User: What surface does this minibinder cover on its target, a universal stress protein from Flavobacteriaceae?

Target: MKNILLLTDFSKNSINAIRYALNLFENDICTFHILNVRSPSGYAAVDLISADHESIYDNVIKKTKHKIYKLIVKLENEFENKNFSYDTLVSYNDFVAVINQIKKIKKIDLIVMGTNGATGAKEVIFGSNTINVLRKVNCPTLVIPEGCIYKLPKEILLPLDILDSLSGNAFKKLLVFAKNFTNTLHILRIKPTNEISIEEKNDKENISKFSKKLSFKYYRISNVPMQYAVSFYMQTHSIDLISLLVEKESFFDRFFTGSSTTKISYTINKPLLVFHN

Starting binder: PEKEMKELEKILDKEGPHTDEEIAEAMRLFRKIVKQKNPDDEEVVQRSLDMFGGIYQIMQNPEAFKEFLKNLFN

Model: It covers a largely hydrophobic patch formed by the target's helical Tyr228 and Phe232, a strand running from Lys217 to Ser222, and the loop holding Val224 and Pro225. Below, residues numbered above 74 are the target's, and the rest are the binder's. All structures and changes in binding here come from computation, not measurement.

User: The first round swaps Arg31 to Gln, Ser48 to Ile and Tyr56 to Trp. Arg31 touches Phe232 and hydrogen-bonds to Gln235, Ser48 grazes Phe232, and Tyr56 rests against Val224, Pro225 and Tyr228. What happens?

Model: Computed binding goes down sharply, and no reliable pose emerges. The swaps come together, so none can be singled out.

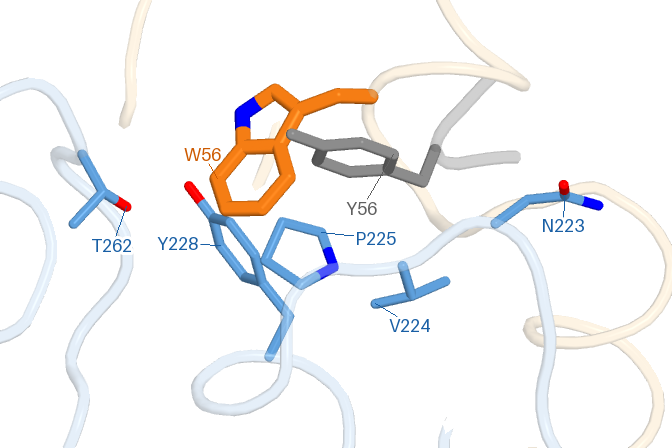
Tyr56 to Trp, overlaid on the earlier pose near Val224, Pro225 and Tyr228, with the old side chain gray, the new one orange and target residues blue. Throughout, dashed lines are the polar contacts of just the one model drawn; a bond that most other predictions lack is treated as absent in the text.

User: What about Tyr56 to Leu alone, at that same Val224, Pro225 and Tyr228 site?

Model: It is far inferior by the score, with no dependable placement. Leucine probably cannot cover the surface that a flat aromatic ring does.

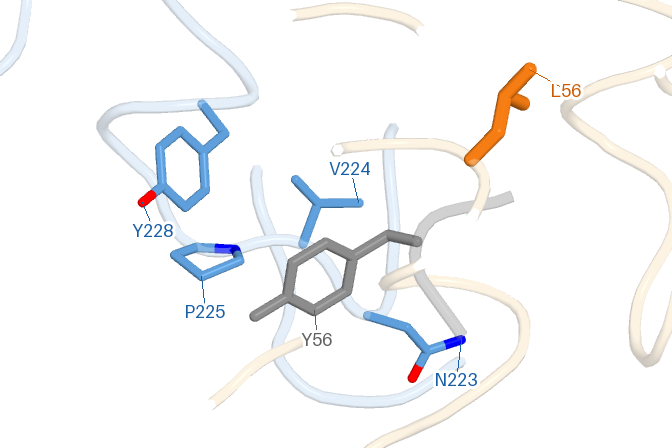
Tyr56 to Leu, beside Val224, Pro225 and Tyr228.

User: Gln46, in helix 3, hydrogen-bonds to the backbone of Arg220. How does Gln46 to Ile fare?

Model: It is predicted to bind more weakly, and its pose is uncertain. Isoleucine's side chain cannot hydrogen-bond, which may leave the target's strand without a polar partner.

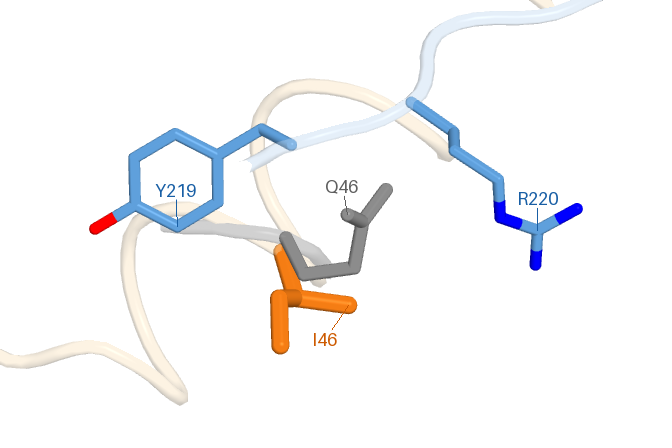
Gln46 to Ile, beside Tyr219 and Arg220.

User: Glu42 lies against Tyr219. And Glu42 to Asp?

Model: Computed binding is about level, so the baseline keeps Glu42. Aspartate still touches Tyr219, adds a hydrogen bond to it and forms a salt bridge with Lys217, yet these bring no clear benefit.

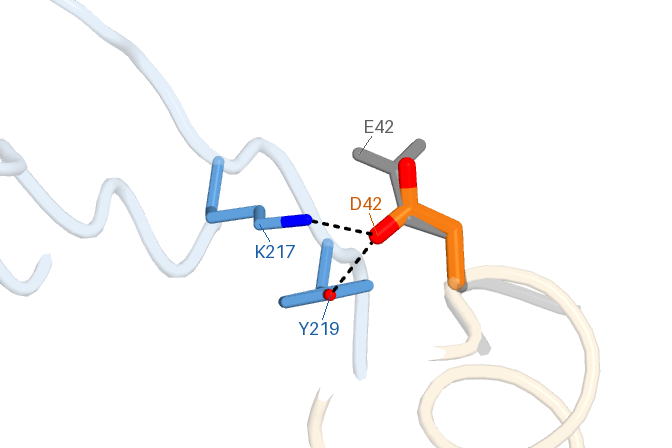
Glu42 to Asp, beside Lys217 and Tyr219.

User: Leu49 nestles among Leu188, Tyr219, Ile221 and Phe232. What does Leu49 to Met do?

Model: It underperforms badly in silico, without a trustworthy pose. Methionine is also hydrophobic, so this site may need leucine's particular shape.

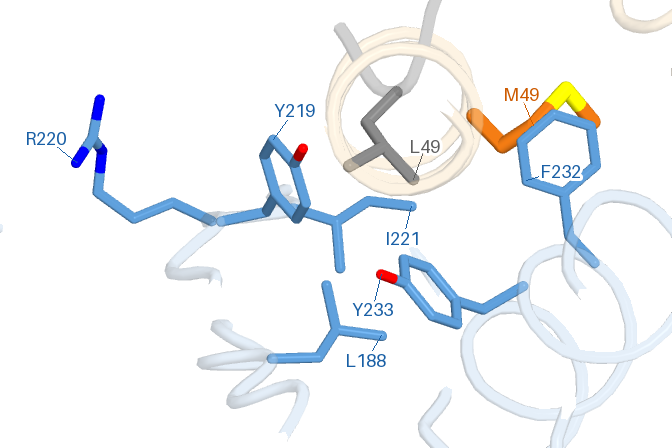
Leu49 to Met, overlaid on the earlier pose near Leu188, Tyr219, Ile221 and Phe232.

User: Phe52 contacts Val224, Tyr228 and Phe232. How about Phe52 to Leu?

Model: That is predicted to boost binding greatly, and it becomes the baseline. Of those partners, Leu52 keeps only Phe232. Elsewhere, Glu42 pairs with Lys217, Val45 reaches His237 and Phe65 meets Tyr228, while Arg31 lets go of Phe232 and Gln235. The smaller side chain may let the binder settle more comfortably, bringing helix 4 onto the target.

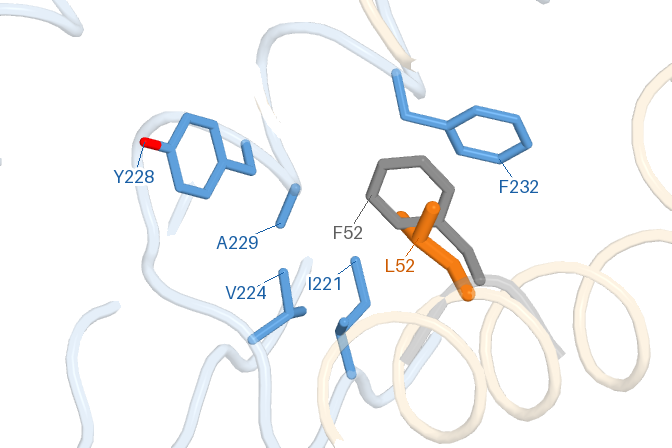
Phe52 to Leu, among Ile221, Val224, Tyr228 and Phe232.

User: In this baseline Leu49 touches Tyr219, Ile221 and Phe232. What comes of Leu49 to Ile?

Model: Computed binding drops steeply. Isoleucine keeps those neighbors and adds Tyr233, so the contacts don't explain the loss. Branching closer to the backbone may suit the site or the helix less well.

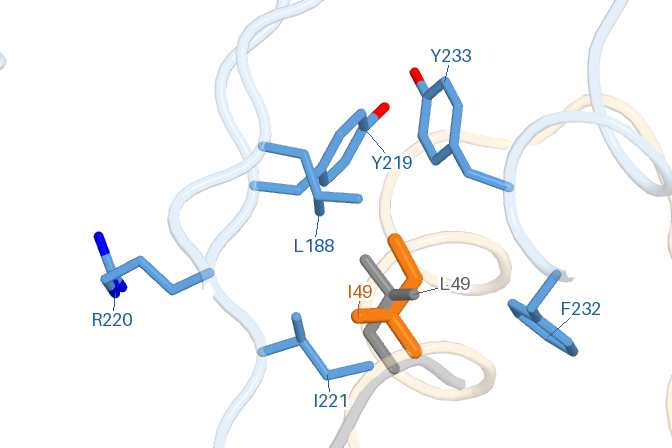
Leu49 to Ile, among Tyr219, Ile221, Phe232 and Tyr233.

User: Phe65, in helix 4, leans on Val224 and Tyr228. And Phe65 to Leu?

Model: The variant is predicted to bind much more weakly. Leu65 makes no lasting contact with the target, and Lys66 loses Tyr228 too. The ring's reach seems to hold helix 4 there.

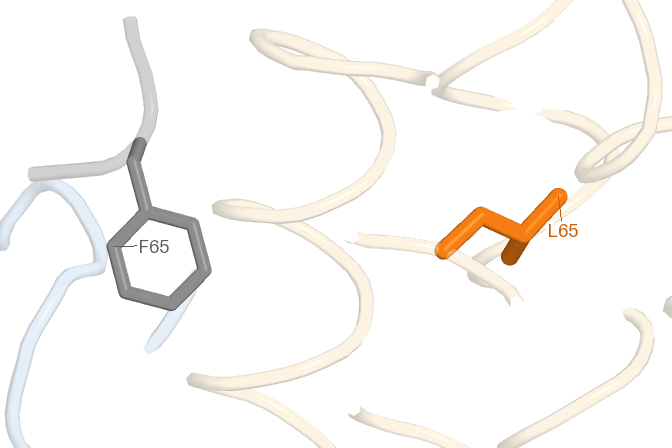
Phe65 to Leu, with the old binder overlaid on the new pose and no target residue near enough to draw.

User: Another round combines Glu42 to Tyr, Leu52 to Gln and Tyr56 to His. The old residues engage Lys217 and Tyr219, Phe232, and the Val224, Pro225 and Tyr228 site, respectively. What is the result?

Model: By the score it is far inferior, and no convincing pose is found. Removing a salt bridge and making hydrophobic contacts more polar could both hurt, but the effects cannot be separated.

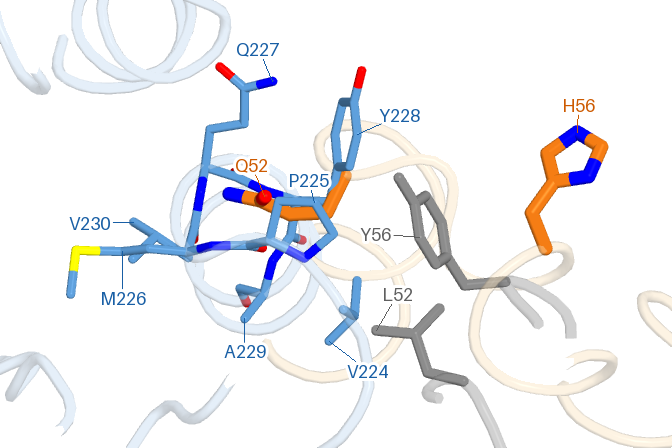
Leu52 to Gln and Tyr56 to His, overlaid on the earlier pose near Val224, Pro225 and Tyr228.

User: What about Tyr56 to Phe, removing the hydroxyl from the ring against Val224, Pro225 and Tyr228?

Model: This is predicted to diminish binding. Phe56 keeps the same neighbors, but the binder shifts: Arg31 regains Gln235 and Val34 meets Thr236, while Phe65, Lys66 and Leu69 leave Tyr228. The hydroxyl may help set the pose, though no hydrogen bond to the target accounts for that.

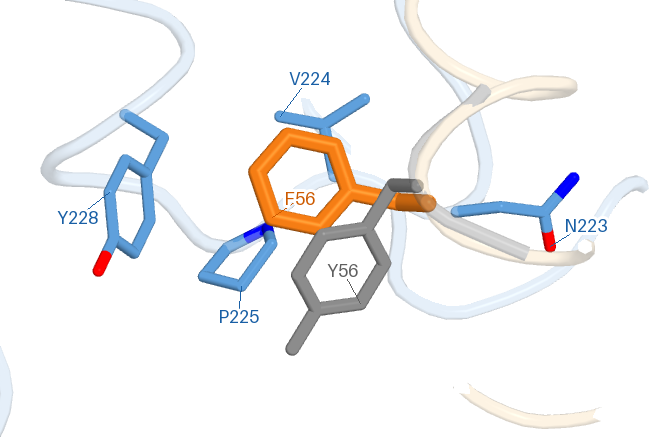
Tyr56 to Phe, beside Val224, Pro225 and Tyr228.

User: Glu42 now bridges to Lys217 as well as touching Tyr219. How does Glu42 to Asp do on this baseline?

Model: Here it underperforms heavily in silico. Aspartate keeps both contacts and hydrogen-bonds to Tyr219, but the pose moves. Arg31 meets Gln235 and Thr236, Gln46 loses Tyr219, and Phe65 and Lys66 lose Tyr228. Perhaps the shorter acid pulls the binder out of the seating it gained with Leu52, which would explain why the same swap is neutral on the starting design.

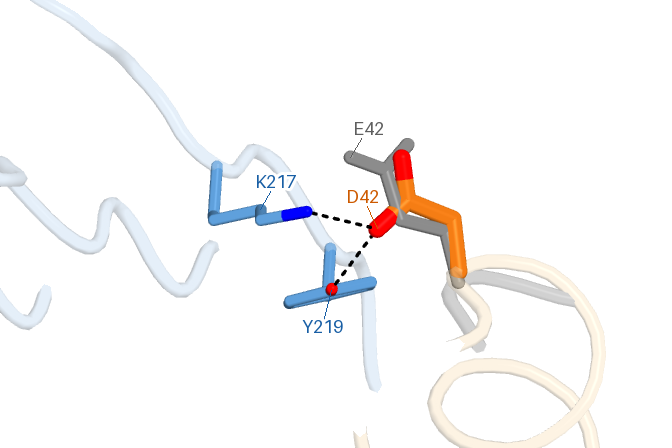
Glu42 to Asp, beside Lys217 and Tyr219.

User: And Leu49 to Phe, where leucine meets Tyr219, Ile221 and Phe232?

Model: Computed binding goes down a long way. The ring additionally reaches Leu188 and Tyr233, and the binder shifts. Arg31 and Lys35 hydrogen-bond to Gln235, but Val45 leaves His237, and Phe65 and Lys66 leave Tyr228. As with methionine and isoleucine, a mismatch in shape seems likely.

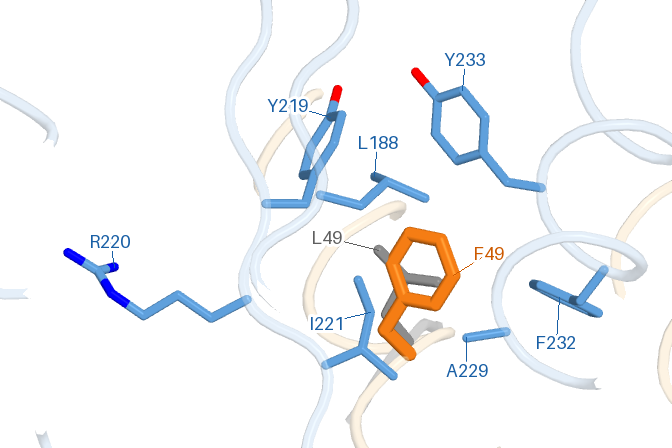
Leu49 to Phe, among Leu188, Tyr219, Ile221, Phe232 and Tyr233.

User: What follows from Ala24 to Lys, Phe30 to Tyr and Lys37 to Met? Of the old residues, only Phe30 holds a steady contact, with Phe232.

Model: The combination outperforms the baseline in silico, and all three swaps carry forward. Lys24 stays off the target, Tyr30 keeps Phe232, and Met37 lies against Thr236. Nearby, Pro39 now touches His237 and hydrogen-bonds to it through the backbone. Better loop packing is a plausible reason, but no swap is tested alone.

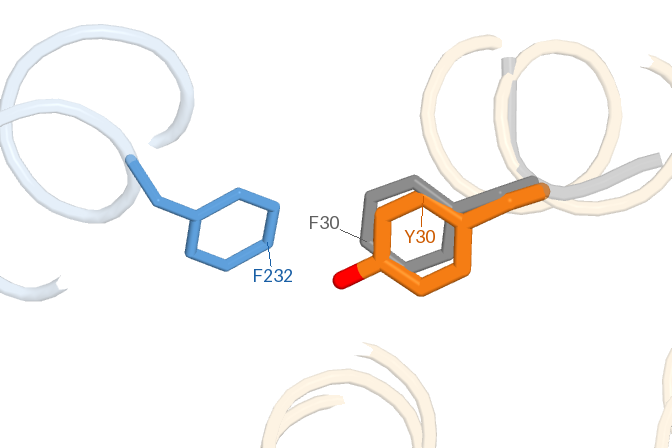
Phe30 to Tyr, beside Phe232.

User: Take Tyr30 to Phe, Pro39 to Glu and Gly53 to Ser. Tyr30 touches Phe232, Pro39 engages His237, and Gly53 skims Ser222, Asn223 and Val224. How does that compare?

Model: It is roughly even by the score, so the baseline stands. Phe30 keeps Phe232, Glu39 touches His237 without the backbone hydrogen bond, and Ser53 hydrogen-bonds to Ser222's backbone. Leu49 gains Leu188 and Tyr56 gains Asn223, while Phe65 loses Val224. Gains and losses may cancel.

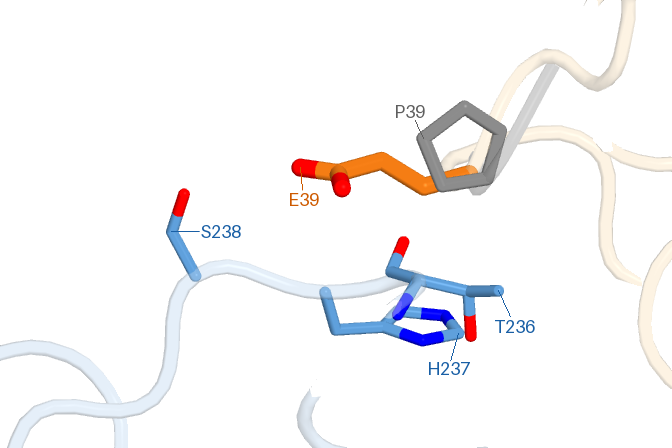
Pro39 to Glu, beside Thr236, His237 and Ser238.

User: What of Glu42 to Lys, Tyr56 to Ser and Gln57 to Glu? Glu42 engages Lys217 and Tyr219, Tyr56 covers Val224, Pro225 and Tyr228, and Gln57 touches Asn223.

Model: They are predicted to diminish binding severely, leaving the pose unresolved. Lys42 could repel Lys217, and serine lacks tyrosine's ring, though neither effect is isolated.

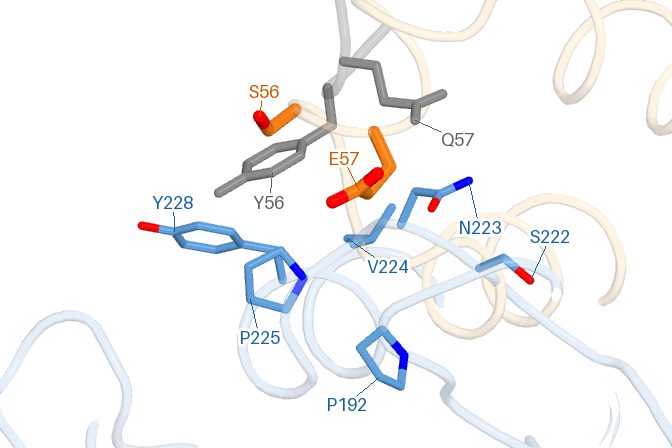
Tyr56 to Ser and Gln57 to Glu, overlaid on the earlier pose near Asn223, Val224, Pro225 and Tyr228.

User: Which design comes out best overall?

Model: The one carrying Phe52 to Leu, Ala24 to Lys, Phe30 to Tyr and Lys37 to Met. It is predicted to bind far more tightly than the start, with a confidently modelled interface.

Final binder: PEKEMKELEKILDKEGPHTDEEIKEAMRLYRKIVKQMNPDDEEVVQRSLDMLGGIYQIMQNPEAFKEFLKNLFN

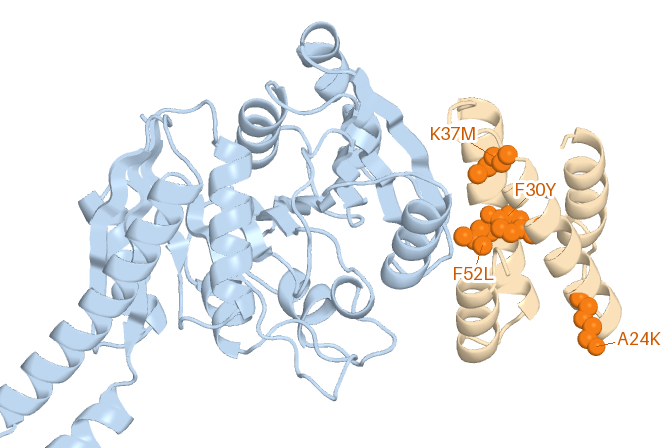
The whole final complex, with the target pale blue, the binder pale orange and side chains that differ from the start as orange spheres.

User: So what does this target want from a binder?

Model: The predictions favor a closely fitted hydrophobic center: Leu49 against Tyr219, Ile221 and Phe232, Leu52 against Ile221 and Phe232, and an aromatic ring at binder position 30, also on Phe232. Around Val224 and Tyr228, they favor Tyr56 and Phe65. At the edges, they favor the longer acid Glu42 for Lys217 and polar Gln46 for Arg220's backbone, with less certain support for Met37 by Thr236.

They argue against reshaping Leu49, restoring the bulkier Phe52, replacing Tyr56 or shrinking Phe65. Extra contacts appear to be a poor trade when helix 4 slips off Tyr228.